Scientist: A binder at this site has to cover greasy side chains on a set of helices while satisfying the carboxylate and amides among them. The target is an HPt domain-containing protein from Maricaulis, and the binder is a nanobody.

Target: MSNWQDHPEVDPTIIQGLIDAVGHDAFSGMRDQFVTDLRSLAEAYKQAHAGADFDQARAHAHALKGAAANIGLVQLSVIAGQLERDGSDPGSDLAAILDRSIVRLEAAS

Starting nanobody: QVQLQESGGGLVQPGGSLRLSCAASGFTPNSPHMSWVRQAPGEGREWVSDISRTTGSTFYADSVKGRFTIARDNVKNTLYLLMDSLKSDDTAVYYCARGAYLVFPWSLDLYEHWGQGTQVTVSS

Predicted starting complex, target first:
Amino acid sequence: MSNWQDHPEVDPTIIQGLIDAVGHDAFSGMRDQFVTDLRSLAEAYKQAHAGADFDQARAHAHALKGAAANIGLVQLSVIAGQLERDGSDPGSDLAAILDRSIVRLEAAS
Amino acid sequence: QVQLQESGGGLVQPGGSLRLSCAASGFTPNSPHMSWVRQAPGEGREWVSDISRTTGSTFYADSVKGRFTIARDNVKNTLYLLMDSLKSDDTAVYYCARGAYLVFPWSLDLYEHWGQGTQVTVSS
Repeated sequence: MSNWQDHPEVDPTIIQGLIDAVGHDAFSGMRDQFVTDLRSLAEAYKQAHAGADFDQARAHAHALKGAAANIGLVQLSVIAGQLERDGSDPGSDLAAILDRSIVRLEAAS
Repeated sequence: QVQLQESGGGLVQPGGSLRLSCAASGFTPNSPHMSWVRQAPGEGREWVSDISRTTGSTFYADSVKGRFTIARDNVKNTLYLLMDSLKSDDTAVYYCARGAYLVFPWSLDLYEHWGQGTQVTVSS
């Protein structure tokens, strides 16, 4: 059972804090890198899990949790934490939460 | 075992230049970000610059923009920081760090691996 539904999608104060710290132009380039990093980590989890390399899958989930938390993507961080703990099938939930989180991140500037 | 070793630090006058190197060895899967982080005497760590080896994108703290350049030699597996127009405020131990994603200053404990550091001293 996932408890990510009990959390907001994003913490906008963290995202605004990043924009305030680096400026809008710099943030735009960093945002693109955040999206690239998030997609790469989610894909790495899915591939490791599908290949039954559960230690590696949990390592990718740990990194995804940290990446999401670092930039205020709360639901993504919560589901990544659940995947880290139980090594479970990511299902459609991870993909859906990732896509929504990226939309929110891209809308923030 | 992943190892990061910095070199190239030293004593330099204000306005001078230095090039720092970070030699990386060992197994490094899924950690495309390499960064420079510095720590001045009696202060916390300050993120300086990052490069992603997968995208080639570079990022800089405002305090060093236009003066410092991060670069990577993929063949030698070596990270560089070219420092120009050095100021006394740049005096610090400079660390190389590696991680899976772009890390910001309030989350420096999220880096997976750290080097031992190299001292840069800018003496007025």

With each chain numbered sequentially, how do the two meet?

Colleague: All structures and outcomes here are inferred by computation, not measured. In the nanobody's CDR3, Y101 lies against target D37, A63, G66 and A67. Binder L102, F104 and W106 between them cover target L18, M30 and F34, while binder S107 and L110 meet target N70. From the other loops, H33 hydrogen-bonds to target D37, T55 does so to target Q33, and F59 rests on target G29, M30 and Q33.

Scientist: The first step is L110H in CDR3. Would you label it beneficial, detrimental or neutral?

Colleague: Beneficial, by prediction. Leucine touches only target N70, whereas histidine also reaches G66. Glycine leaves a helix's backbone exposed, and a flat, polar ring may suit that surface. This variant becomes the template, the best design so far, on which further replacements are made.

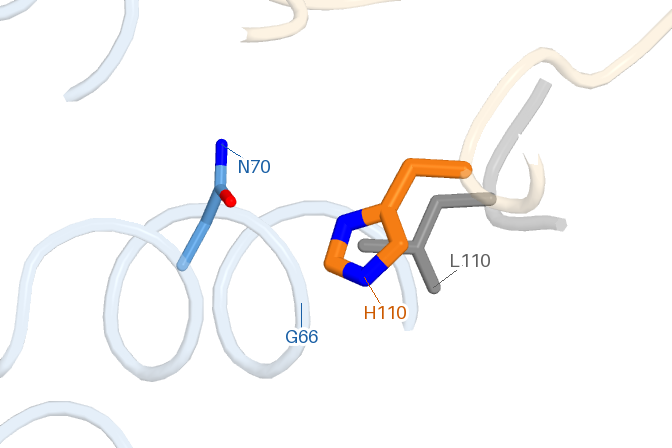
L110H is shown beside target G66 and N70, with the old side chain gray, the new one orange and target residues blue. These views use one predicted model apiece and draw its polar contacts as dashes; the text goes by what most predictions agree on, which may be fewer bonds.

Scientist: What is the expected binding outcome of V103H, also in CDR3?

Colleague: Probably much diminished binding. Valine only grazes target N70, and histidine only grazes M30. Nearby, binder Y101 loses target F34 and binder F104 loses target N70, although other contacts form. A larger, polar residue may disturb the loop's shape. The template keeps valine.

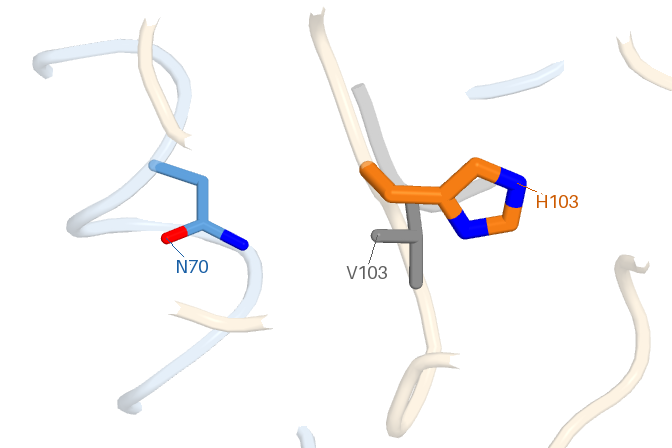
V103H is shown beside target N70.

Scientist: Does binding get worse or better with Y101T?

Colleague: Far worse, the prediction says. Threonine keeps the tyrosine's contacts with target F34, D37 and A67 but misses A63 and G66. It seems too short to span the surface that the ring covers.

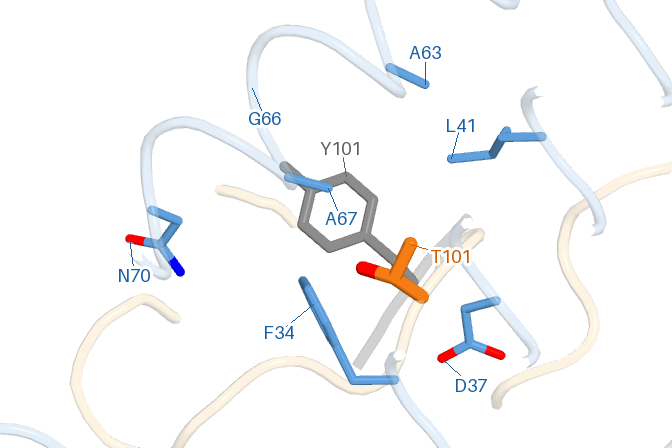
Y101T is shown among target F34, D37, A63, G66 and A67.

Scientist: What verdict would you give F59N in CDR2 together with S107M in CDR3?

Colleague: Strongly unfavourable; predicted binding goes down. The pair removes a ring from target G29, M30 and Q33, along with the hydroxyl that bonds to target N70. The variant cannot be placed reliably on the target, and either replacement could be responsible.

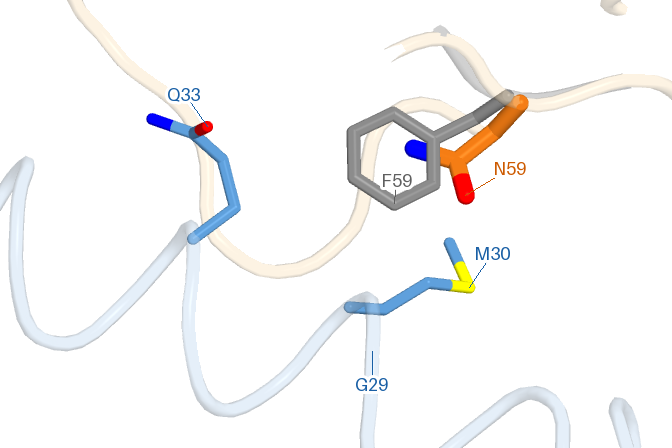
F59N is laid onto the earlier design's pose beside target G29, M30 and Q33.

Scientist: Does N30S in CDR1, combined with L102F, undermine what the template does well?

Colleague: Yes, severely, as modelled. In the template, binder N30 hydrogen-bonds to target S40 and leans on H60, while serine merely brushes H60. At binder position 102, phenylalanine retains target M30 and the backbone bond to D37 but loses Q33. Both sites give something up, so the cost cannot be assigned to one.

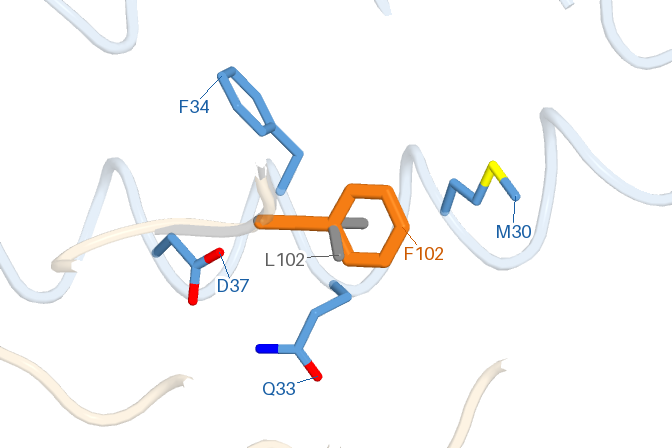
L102F is shown with target M30, Q33, F34 and D37.

Scientist: Is L102N on its own beneficial, detrimental or neutral?

Colleague: Highly detrimental in the prediction, with no dependable binding arrangement. Leucine sits against target M30 and Q33 while its backbone bonds to D37. An amide of similar size is presumably a poor partner for the greasy methionine.

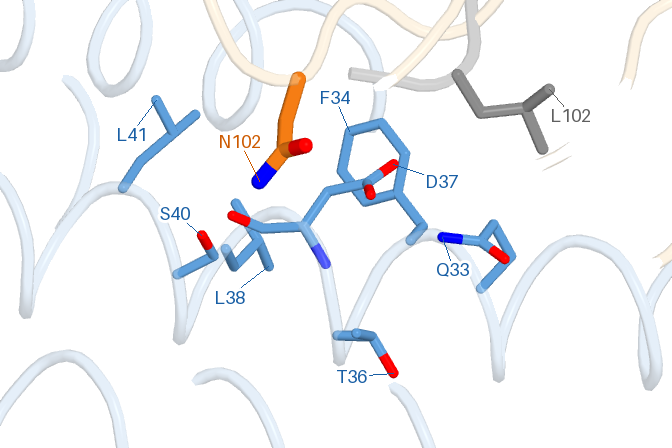
L102N is laid onto the earlier design's pose near target Q33, F34, D37 and L41.

Scientist: What should I expect from E112V in CDR3?

Colleague: Binding is expected to stay about the same. Glutamate only skims target A63, and valine makes no lasting contact, so the charge appears to matter little. The replacement is not carried forward.

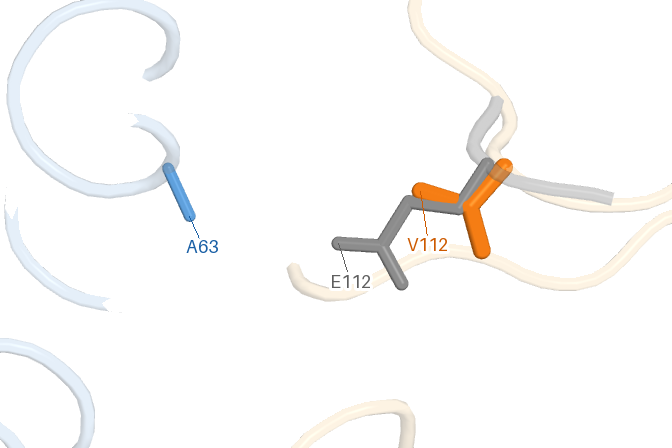
E112V is shown near target A63.

Scientist: Is binding worse or better with Y101G?

Colleague: Much worse, by prediction, and the complex has no trustworthy geometry. Glycine removes the whole side chain that spans target F34, D37, A63, G66 and A67, and it may also loosen the loop.

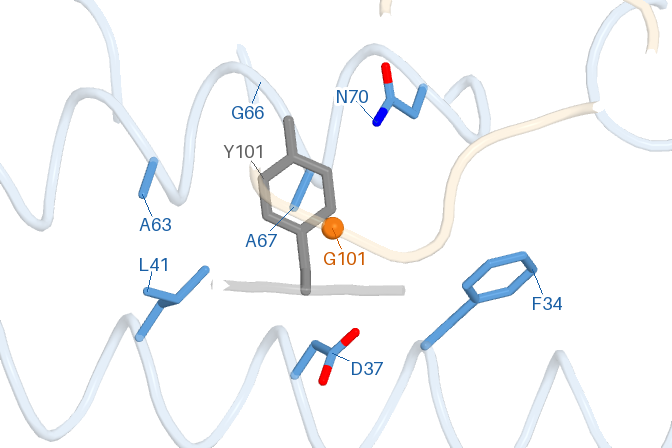
Y101G is shown with target F34, D37, A63, G66 and A67.

Scientist: What is your verdict on P29N in CDR1?

Colleague: Neutral; predicted binding is flat. Proline touches target Q56 in the template, and asparagine has no steady partner. That suggests the Q56 contact is dispensable. The template stays as it is.

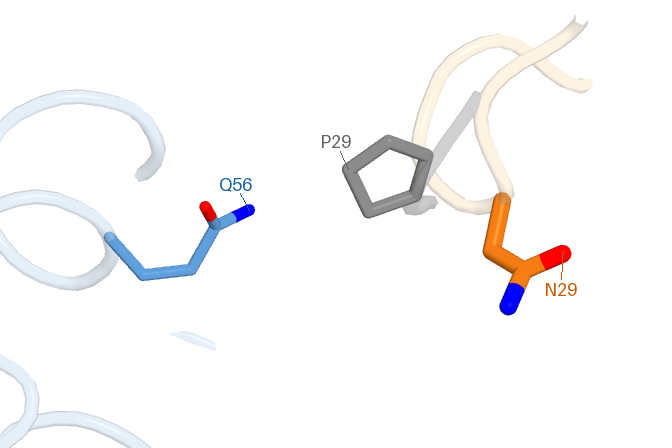
P29N is shown near target Q56.

Scientist: Does Y101W undermine the template?

Colleague: Yes, it is predicted to, though less than threonine or glycine there. Tryptophan keeps most of the tyrosine's contacts but trades target A63 for N70, and binder H110 loses its own contact with that asparagine. The larger ring may crowd its neighbours.

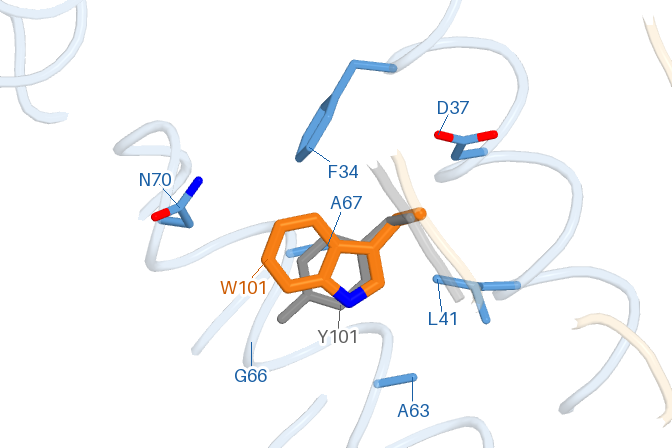
Y101W is shown among target F34, D37, A63, G66, A67 and N70.

Scientist: Which label fits the step combining F59W and W106I?

Colleague: Detrimental, with a large predicted drop. Binder W59 covers the same target G29, M30 and Q33 as before. Binder I106 keeps target L18 but loses A21, which the template's tryptophan reaches. Binder F104 trades target N70 for F27, and binder P105 gains target V22. These mixed shifts do not explain so large a drop or single out either replacement.

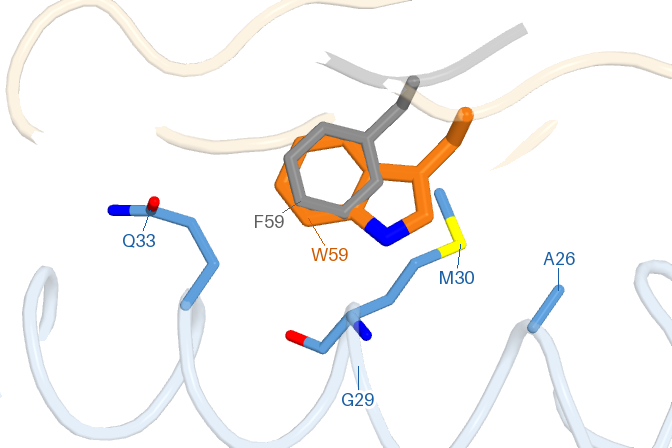
F59W is shown beside target A26, G29, M30 and Q33.

Scientist: What outcome is expected for F104W?

Colleague: Probably unchanged binding, going by the prediction. Both rings touch target L18, M30, N70 and I71. Tryptophan adds target V22 and F27 but gives up F34, which binder L102 picks up. The extra hydrophobic bulk brings no evident gain and is not adopted.

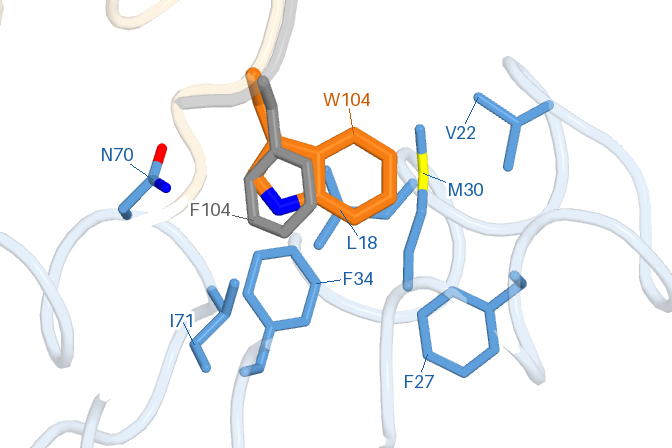
F104W is shown among target L18, V22, F27, M30, F34, N70 and I71.

Scientist: Does L102Y make binding worse or better?

Colleague: Far worse, as computed, with no convincing placement on the target. The space that leucine occupies beside target M30 and Q33 may not accept a long ring with a polar tip. Taken with the asparagine and phenylalanine variants, this points to a compact aliphatic side chain.

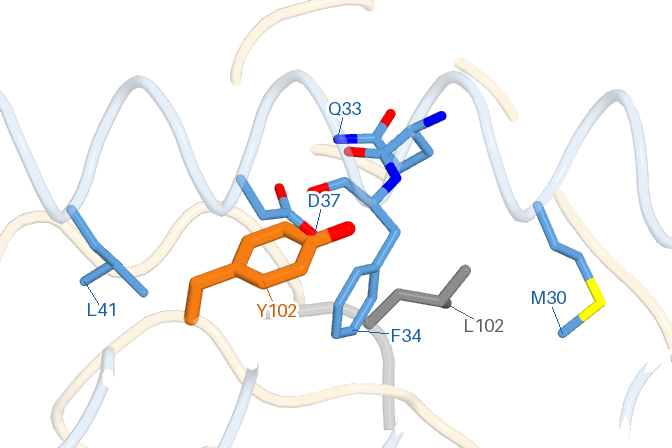
L102Y is laid onto the earlier design's pose beside target M30, Q33, F34, D37 and L41.

Scientist: How would you judge Y101L?

Colleague: Very unfavourable; predicted binding falls, and no reliable complex emerges. Hydrophobicity alone seems insufficient here. A branched leucine probably cannot lie across target A63, G66 and A67 as the flat tyrosine does.

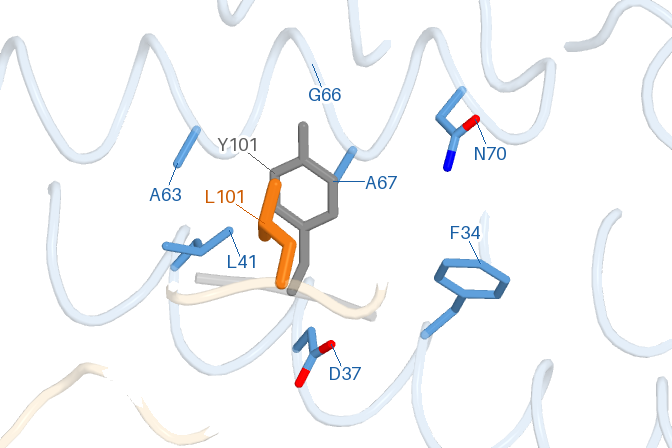
Y101L is shown with target F34, D37, A63, G66 and A67.

Scientist: Does S52L in CDR2 undermine what the template has?

Colleague: Yes, and the predicted loss is large. Serine hardly reaches target Q33. Leucine presses against it, and the hydrogen bond from binder T55 to that glutamine disappears. The added bulk apparently displaces a useful polar interaction.

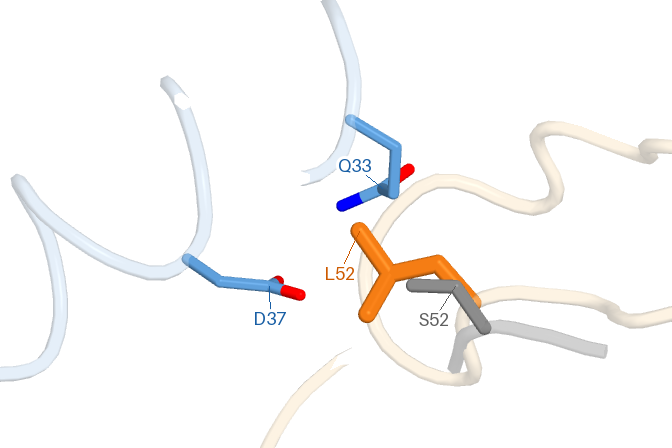
S52L is shown beside target Q33 and D37.

Scientist: Is Y101F together with F104N beneficial, detrimental or neutral?

Colleague: Beneficial, by prediction, and both enter the template. Binder F101 keeps a ring on target D37, G66 and A67, losing F34 and A63 but gaining N70. Binder N104 gives up target M30, F34 and I71, stays on L18, and hydrogen-bonds with N70, backbone to side chain in both directions. Binder S107 loses its bond to that residue, while binder W47, L102 and P105 gain target M30, F34 and L18, respectively. The new polar pairing may pay off because other residues cover the greasy patch, but neither replacement is tested alone.

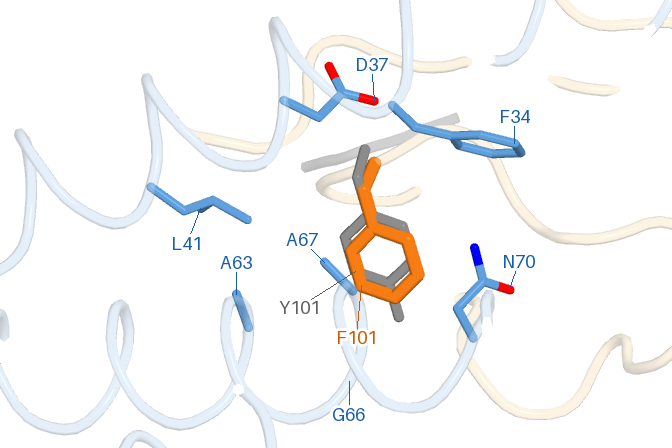
Y101F is shown among target F34, D37, A63, G66, A67 and N70.

Scientist: What is the expected outcome of W106S?

Colleague: Improved binding is predicted, so serine joins the template. Just before this step, the tryptophan lies on target G17 and A21 and hydrogen-bonds to the G17 backbone. Serine only brushes target G17, L18 and A21. The contacts do not explain the gain, though a small residue might let the loop settle more easily.

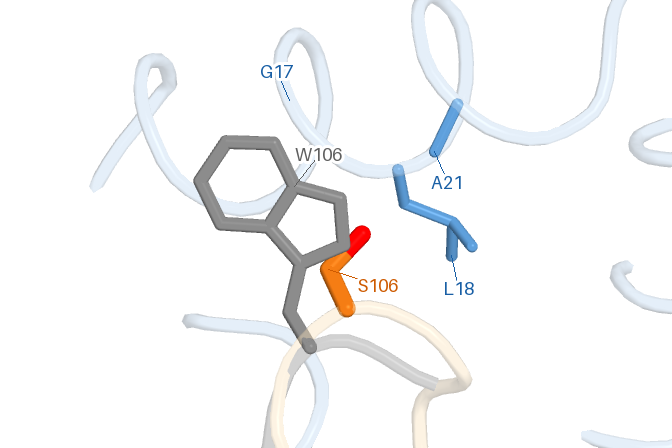
W106S is shown beside target G17, L18 and A21.

Scientist: Does binding get worse or better with V103I plus N104T?

Colleague: Much worse, in the prediction, so neither is kept. Isoleucine loses the valine's faint touch on target N70. Threonine gains target F34 and still hydrogen-bonds to N70, but the bonds involving the backbones vanish. Binder P105 also leaves target L18 and V22, and binder W47 leaves target M30. Losing the asparagine pairing is a plausible cause, although the isoleucine may contribute.

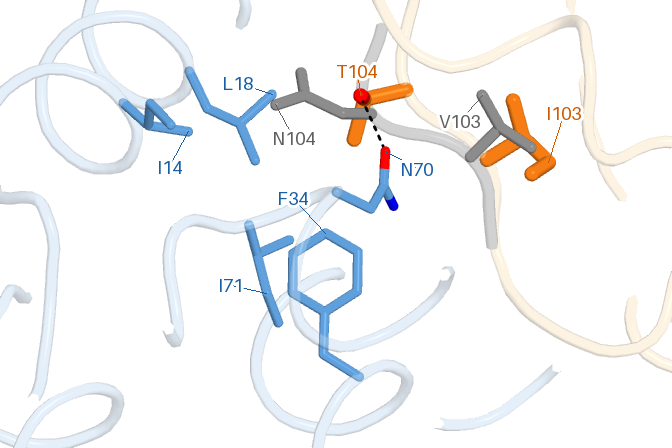
N104T and V103I are shown with target I14, L18, F34, N70 and I71.

Scientist: Which design ranks highest overall?

Colleague: The one carrying Y101F, F104N, W106S and L110H. Its predicted binding is far better than that of the start, and its interface is modelled with confidence.

Its sequence: QVQLQESGGGLVQPGGSLRLSCAASGFTPNSPHMSWVRQAPGEGREWVSDISRTTGSTFYADSVKGRFTIARDNVKNTLYLLMDSLKSDDTAVYYCARGAFLVNPSSLDHYEHWGQGTQVTVSS

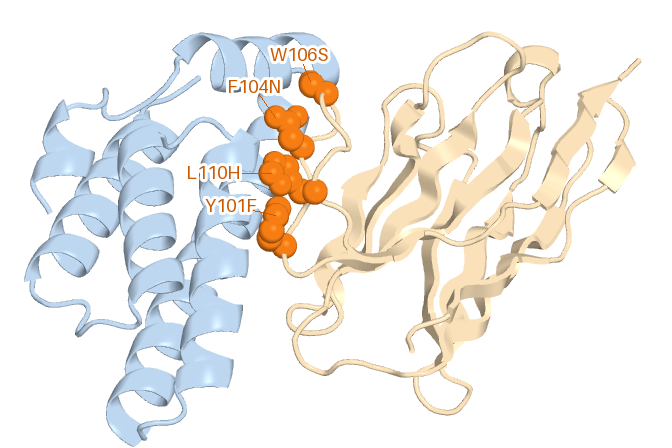
The whole final complex is shown with the target pale blue, the binder pale orange and the side chains that differ from the start as orange spheres.

Scientist: What does this target want from a binder?

Colleague: The predictions favour a CDR3 that combines close-fitting nonpolar side chains with hydrogen bonds to target D37 and N70. At binder position 101 they favour a six-membered aromatic ring over target G66 and A67. At 102 they favour leucine against target M30, Q33 and F34, with its backbone bonding to D37 and N70. Asparagine at 104, alongside binder F101, pairs with target N70, while binder P105 covers target L18, V22 and M30. In that setting a small serine suits 106, and histidine at 110 rests on target G66 and N70.

Outside CDR3, the favoured design keeps binder H33 and T55 bonded to target D37 and Q33, respectively, with binder W47 and F59 on target M30. The replacements at binder positions 29 and 112 make little difference. The predictions argue against non-aromatic or oversized residues at 101, polar or aromatic ones at 102, histidine at 103 and a bulky leucine at 52. Added contact alone is a poor guide, especially when it costs an existing hydrogen bond.